Scientist: The target is the transcriptional regulator MraZ: MAFRGTYEHTLDDRGRVAIPARYRHLFSEGIILVQGEDGCVEMYNPHDFEVSSEAYTAEPVATRHGRHLRRTRFAPAFDAELDRQGRVVVPPFLRQWGDLNGGVIICGREDCLEIWNPQCWAQEMGQMGQAKPEEGT

The starting minibinder is: GMSPEKRAEYAERRRAAQAELARLAERLKELKAEAPGDDSEEMQSVEEVIQIVEERGNQLPEVAARILSKIAERIIEAVEEAQRQ

Predicted starting complex, target first:
């Protein structure tokens, strides 16, 4: 199943955020929350996390790059579950990483959901897009 | 949500995976103690895994602990190979 779309949601005062209802069944066996390299929080079911992590296990173990990947991918991994209302608690460490407070953007990225600070999301989208006024000449 | 039975099974598997990673981290500590002052790439990776386990070893998801254990095994092999010369 591919995760798609962009959704506006809110963290409550306990750090909980509702997940789009269409995807909640994909987390019935649990959730893994990790740092995203671009400053978001990534949310996987356990199977998709394992599959997406296969490339990381191919890296040489005794390199600076390999150490960086382990510290950013596996070391900050957290278990979570959906509550009855379809919400997940984002732990404080990951809220600090993603600068998540109040309004958030949830974005589908095929194998996971991403949870973004809205300003960071806007900046990321601006870097991917280009202004067109000079091109129209 | 998981059923209570599935949650208990998952917790048991997670604890077992974390315990295996902790055992490998103890082996890494022994290798570090046998090579004081070694700042090789292999030893930096030894130190990294020890630190991860000390900071979060009992909080890691099952899958993360299993993957880190496989990596720890490869680090042990790399250190032992480097020391054989």
């Amino acid at each position: 199943m591919a995760f798609r779309g962009t959704y506006e949601h809110t963290l409550d005062d306990r750090g909980r955020v509702a997940i789009p209802a269409r995807y909640r069944h994909l987390f019935s066996e649990g959730i893994i929350l990790v740092q995203g390299e671009d400053g978001c929080v990534e949310m996987y079911n356990p199977h998709d996390f394992e599959v997406s992590s296969e490339a990381y296990t191919a890296e040489p173990v005794a390199t600076r790059h390999g150490r960086h990947l382990r510290r950013t991918r596996f070391a900050p991994a957290f278990d979570a579950e959906l509550d009855r209302q379809g919400r997940v608690v984002v732990p404080p460490f990951l809220r600090q990483w993603g600068d998540l407070n109040g309004g958030v953007i949830i974005c589908g990225r095929e194998d996971c959901l991403e949870i973004w600070n809205p300003q960071c999301w806007a900046q990321e989208m601006g870097q991917m897009g280009q202004a067109k006024p000079e091109e129209g000449t | 949500g998981m059923s209570p039975e599935k949650r208990a099974e998952y917790a048991e598997r997670r604890r077992a995976a974390q315990a295996e990673l902790a055992r490998l981290a103890e082996r890494l500590k022994e290798l570090k103690a046998e090579a004081p002052g070694d700042d090789s790439e292999e030893m930096q990776s030894v130190e990294e895994v020890i630190q991860i386990v000390e900071e979060r070893g009992n909080q890691l998801p099952e899958v993360a602990a299993r993957i880190l254990s496989k990596i720890a095994e490869r680090i042990i092999e790399a250190v032992e190979e480097a020391q054989r010369q």

Colleague: All structures and binding outcomes here are predictions, with no measurements behind them.

Scientist: Binder Q51 makes no consistent contact with the target. What does Q51R do?

Colleague: It is predicted to diminish binding greatly, and no reliable pose emerges. The added positive charge may be repelled by nearby target R71.

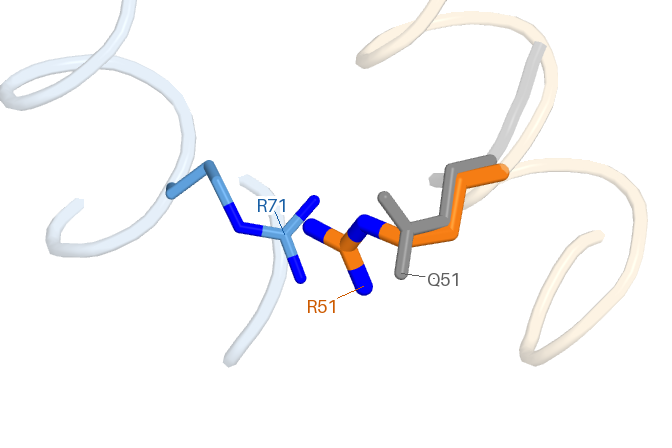
Q51R overlaid on the earlier pose near target R71, with the old side chain gray, the new one orange and target residues blue. These views use one predicted model apiece and draw its polar contacts as dashes; a bond that most other predictions lack is treated as absent in the text.

Scientist: How about E48Q, R56Q and P61S? Binder E48 forms a salt bridge with target R70, R56 hydrogen-bonds to the target backbone at A75 and A77, and P61 rests against target I32 and A77 through D79.

Colleague: Predicted affinity decreases sharply, leaving the pose uncertain. Two charges and a rigid loop residue disappear together, so any of them could be responsible.

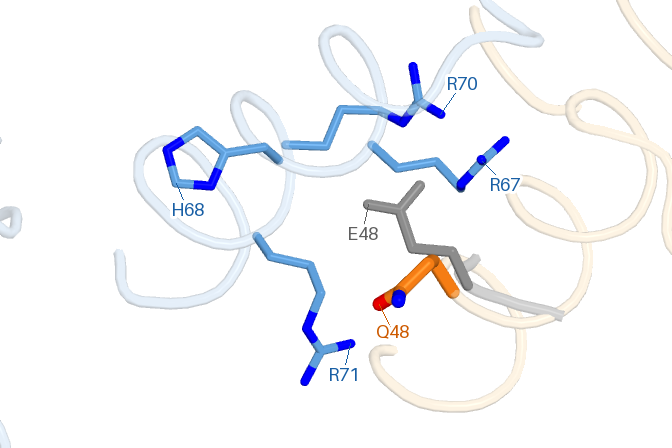
E48Q overlaid on the earlier pose, with target R67, H68, R70 and R71.

Scientist: In the binder's first helix, R14 lies against target D79 and forms a salt bridge with it. And R14L?

Colleague: This mutant is expected to be a much weaker binder, with no dependable pose. Leucine cannot pair with a carboxylate, which probably explains the loss.

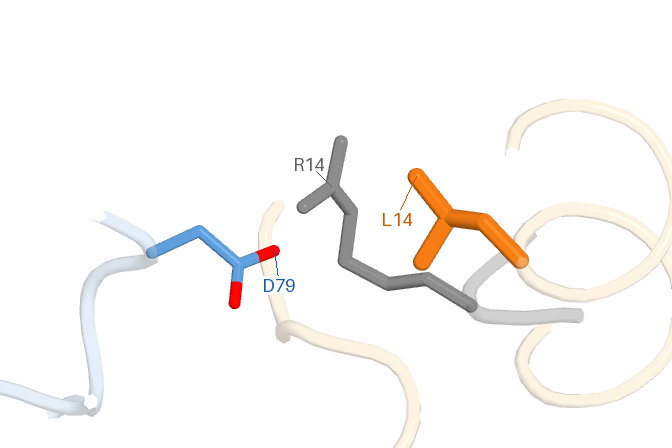
R14L beside target D79.

Scientist: What if that same partner of target D79 becomes lysine, in R14K?

Colleague: Predicted affinity increases, and this mutant replaces the starting design as the incumbent. K14 keeps the salt bridge without arginine's packing, suggesting that charge is what matters. The contacts don't explain why lysine does better.

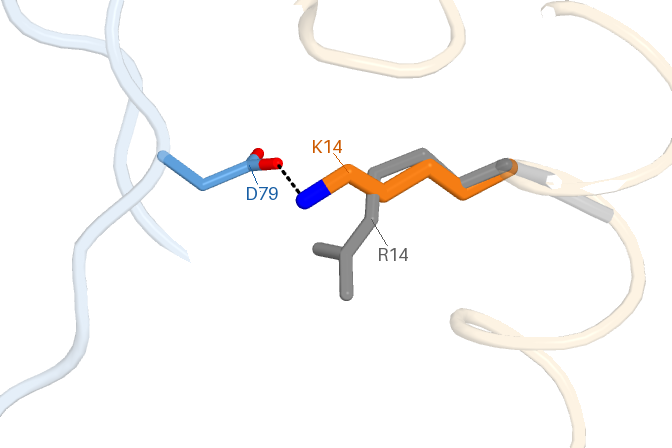
R14K beside target D79.

Scientist: On that background, take I52G, Q59E and L68M. Binder I52 touches target A75, Q59 grazes target A77 and D79, and L68 leans on target R70 and F74.

Colleague: Together they are predicted to diminish binding substantially. G52 and E59 have no lasting contacts, M68 retains only target F74, and binder E48 loses its bridge to target R70. Glycine may also loosen the second helix, but its effect isn't isolated.

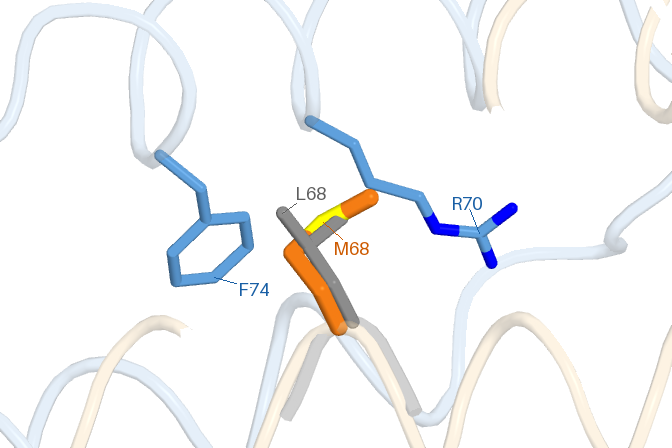
L68M with target R70 and F74.

Scientist: In the third helix, binder R74 hydrogen-bonds to the target backbone at T57 and E59 and sits against V61. What happens with R74T?

Colleague: A far weaker binder is expected. The pose shifts, and T74 only brushes target V61, A62 and R67. Threonine is probably too short to reach the backbone carbonyls that arginine holds.

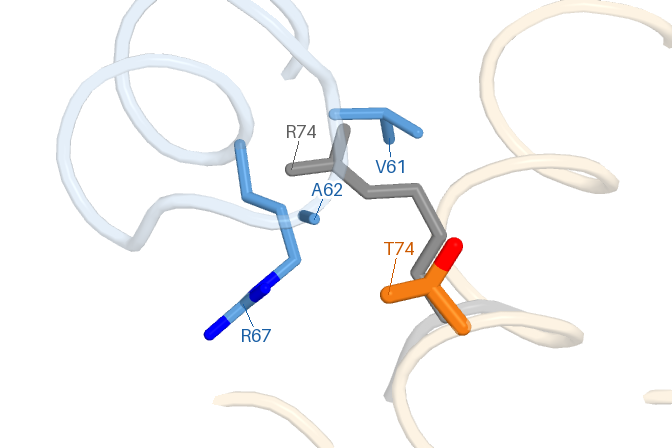
R74T with target V61, A62 and R67, the old binder overlaid on the new pose.

Scientist: Consider G1L, Y10P and V63Y. Binder G1 skims target S28 and L82, Y10 hydrogen-bonds to target D79, and V63 nestles against target I32, F49 and E50.

Colleague: Predicted affinity decreases steeply, and the binder can't be placed reliably. Proline could disrupt the first helix, or tyrosine could crowd the valine's site.

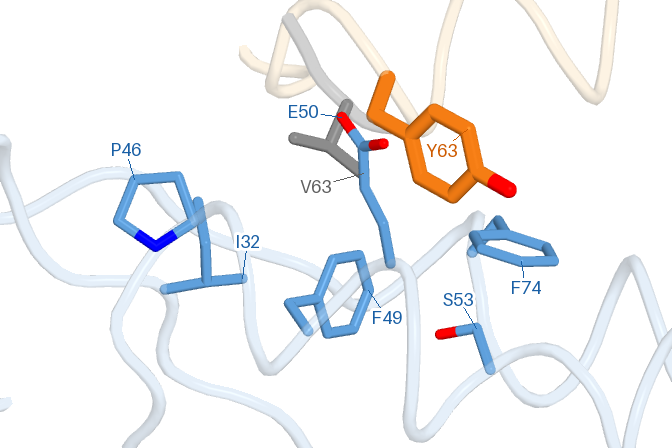
V63Y among target residues including I32, F49 and E50.

Scientist: And E41D, L60E and L68G? Binder E41 touches target A62 and pairs with R67, while L60 contacts target A75 and L68 contacts target R70 and F74.

Colleague: That combination is predicted to diminish binding severely, with no trustworthy pose. Shortening the acid and removing two leucines plausibly costs both charge pairing and hydrophobic burial, in unknown shares.

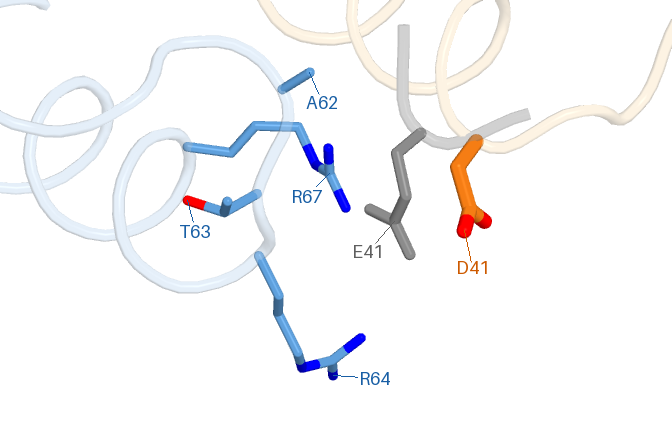
E41D overlaid on the earlier pose, with target A62, T63, R64 and R67.

Scientist: In the incumbent's second helix, E48 lies against target R67, R70 and R71, forming salt bridges with the latter two. How does E48D fare?

Colleague: It is expected to be a much weaker binder. D48 still touches target R67 and bridges to R71, but loses R70, and binder Y10 loses its hydrogen bond to target D79. Since the charge is unchanged, glutamate's extra methylene seems to supply necessary reach.

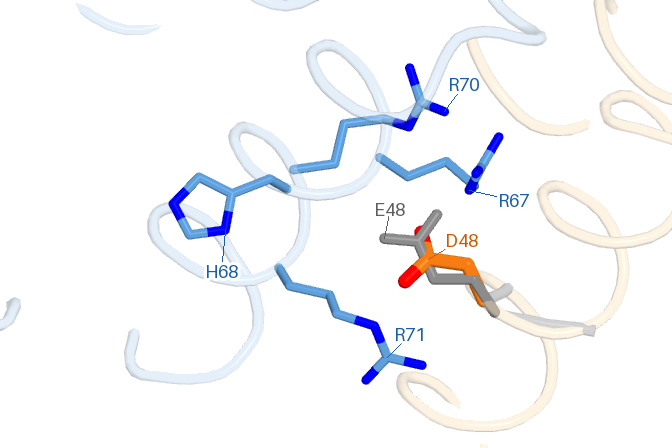
E48D with target R67, H68, R70 and R71.

Scientist: Binder Y10 both presses against target D79 and hydrogen-bonds to it. What about Y10H?

Colleague: Predicted affinity decreases. H10 contacts target E29 instead, and binder L60 comes away from target A75. The shorter histidine probably cannot span the gap to the aspartate.

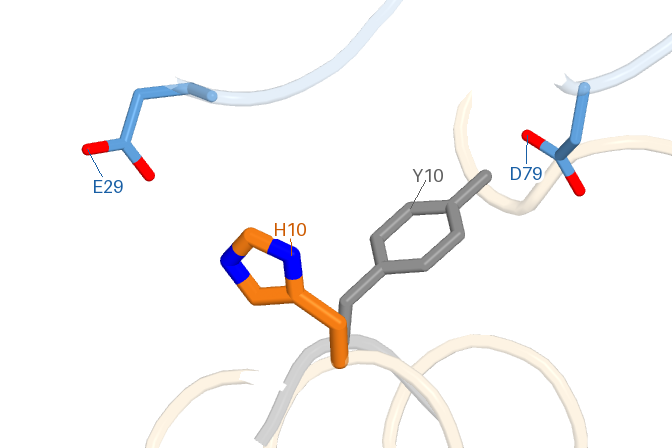
Y10H with target E29 and D79.

Scientist: And Y10F, at the same contact with target D79?

Colleague: That is also predicted to diminish binding. F10 makes only glancing contact with the aspartate. Phenylalanine lacks just the hydroxyl, which points to tyrosine's hydrogen bond as the useful feature.

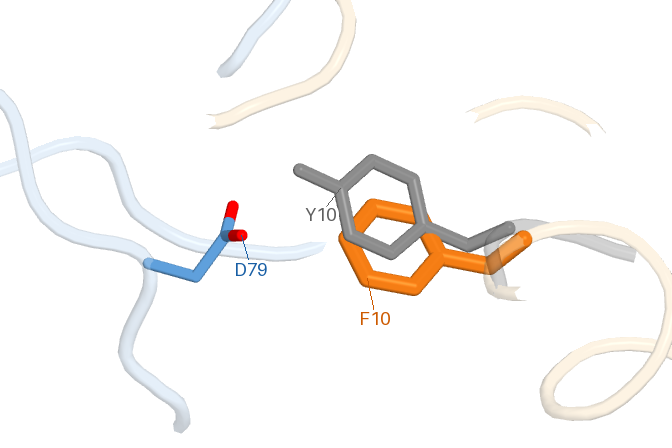
Y10F beside target D79.

Scientist: Earlier in that helix, binder K6 forms a salt bridge with target E29. What follows from K6P?

Colleague: Predicted affinity decreases greatly. P6 has no stable contact, and although binder A64 gains target F74, binder E41 loses its salt bridge and S45 its hydrogen bond to target R67. Beyond removing a charge, proline may distort the helix and alter how the binder sits.

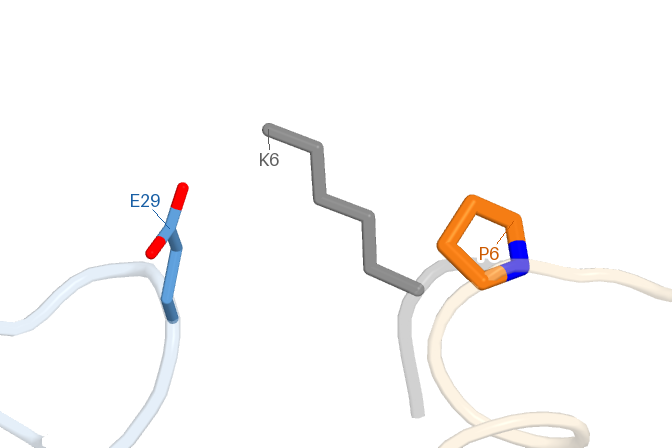
K6P beside target E29.

Scientist: Take E9A, Q44K and A64V. Binder E9 has no regular target contact, Q44 touches and hydrogen-bonds to target R67, and A64 just grazes target F49, F74 and A77.

Colleague: These are predicted to boost binding, and all three join R14K in the incumbent. V64 settles against target F49 and F74, while A9 still has no steady partner. K44 stays against target R67, putting like charges close together. Binder M2 gains a backbone hydrogen bond to target E81, and L60 loses its packing against target A75. Better filling beside the aromatic rings is a plausible cause, but no mutant separates the substitutions.

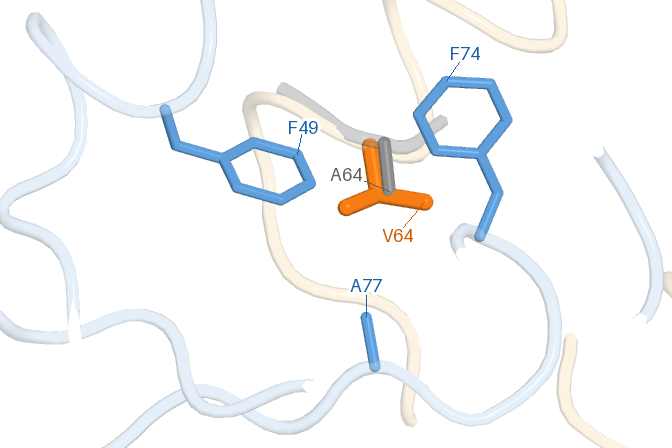
A64V with target F49, F74 and A77.

Scientist: From there, what about K44D, V64M and I67Y? Binder K44 adjoins target R67, and both V64 and I67 contact target F49 and F74.

Colleague: The mutant is expected to be a far weaker binder, and its pose is unresolved. Aspartate should suit a neighbouring arginine electrostatically, so crowding by the two larger residues is a reasonable, unproven explanation.

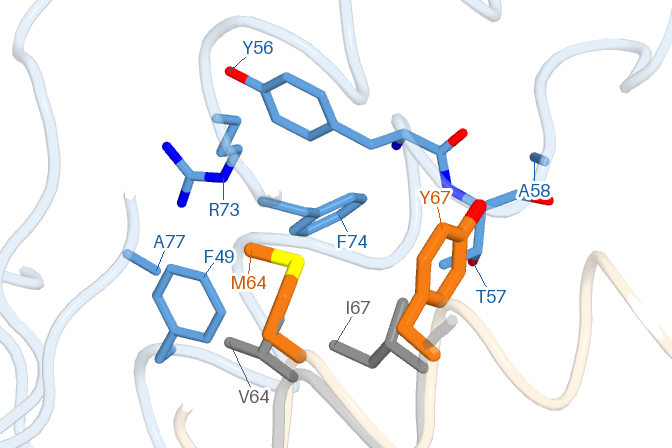
I67Y and V64M overlaid on the earlier pose, with target residues including F49 and F74.

Scientist: How do K14Y, L60A and V64I compare? Binder K14 pairs with target D79, L60 lightly touches target F74 and A75, and V64 meets target F49 and F74.

Colleague: There is a large decrease in predicted affinity, with no reliable placement. Losing the positive charge echoes R14L, though the other substitutions may contribute.

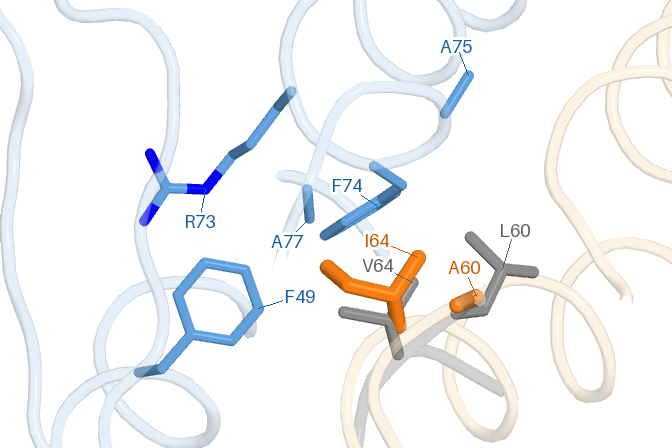
V64I and L60A overlaid on the earlier pose, with target residues including F49, F74 and A75.

Scientist: Binder E41, in the second helix, touches target A62 and holds R67 through a salt bridge and a backbone hydrogen bond. What does E41M do?

Colleague: It is predicted to diminish binding greatly. M41 lies against target A62 and T63 but gives up R67. Binder S45 hydrogen-bonds to target R70 in place of R67, and binder R74 loses the backbone of target E59. Nonpolar contact apparently cannot replace the charge pair.

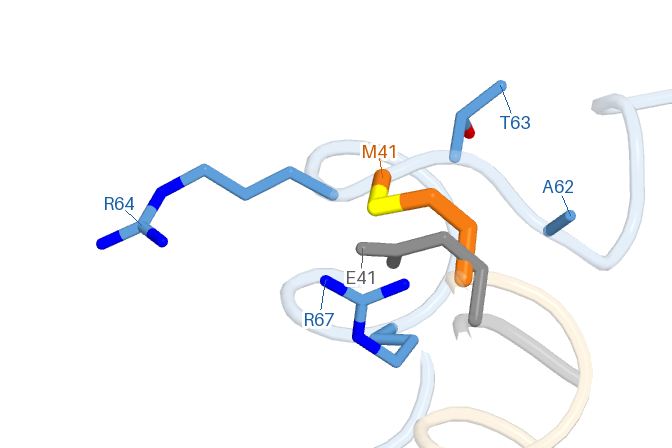
E41M with target A62, T63, R64 and R67.

Scientist: And E41L, K44L and P61Y? Binder E41 and K44 both contact target R67, while the loop residue P61 fits against target I32 and A77 through D79.

Colleague: Expect a much weaker binder, with no well-defined pose. The acid is lost, as in E41M, and tyrosine may be too bulky for the proline's site, but the effects can't be separated.

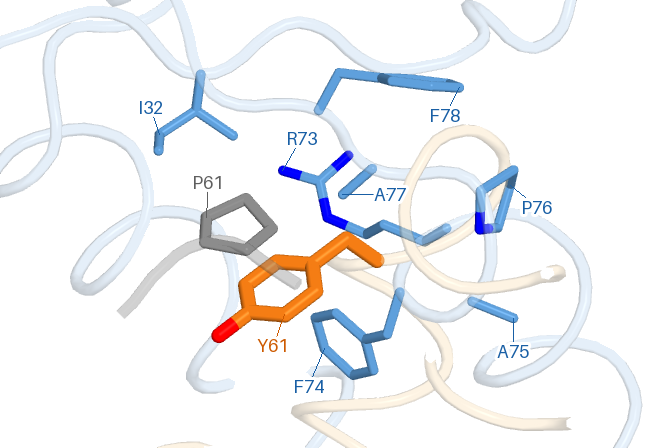
P61Y overlaid on the earlier pose, with target residues including I32, A77 and F78.

Scientist: Which design comes out best overall?

Colleague: The one carrying E9A, R14K, Q44K and A64V, expected to be a much stronger binder than the start, with a confidently modelled interface: GMSPEKRAAYAERKRAAQAELARLAERLKELKAEAPGDDSEEMKSVEEVIQIVEERGNQLPEVVARILSKIAERIIEAVEEAQRQ

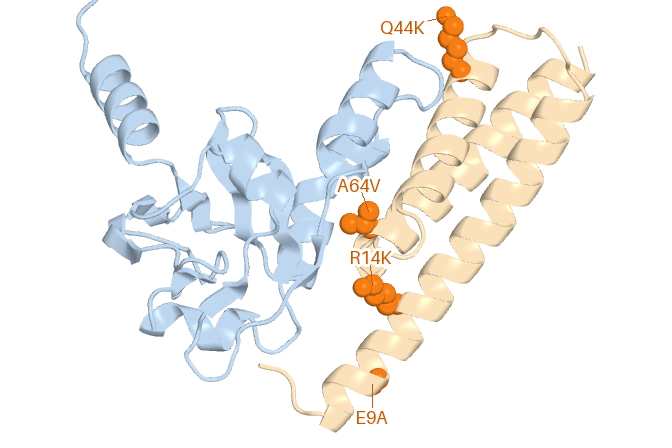
The whole final complex, with the target pale blue, the binder pale orange and side chains that differ from the start as orange spheres.

Scientist: So what does this target want from a binder?

Colleague: The predictions favor complementary charges with the right reach. On the first helix, that means lysine at 14 and tyrosine's hydroxyl at 10 for target D79, with K6 facing target E29. On the second, it means glutamates at 41 and 48 for target R67 and R70. On the third, it means a long hydrogen-bond donor, R74, for the target backbone at T57 and E59.

They also favor modestly sized hydrophobic residues at binder positions 61, 63, 64, 67 and 68, covering target I32, F49 and F74, though that evidence comes from combined substitutions. They argue against proline within the first helix, arginine at 51, an uncharged residue at 14 or 41, shorter side chains at 48 or 74 and, more tentatively, bulky aromatics against the hydrophobic patch.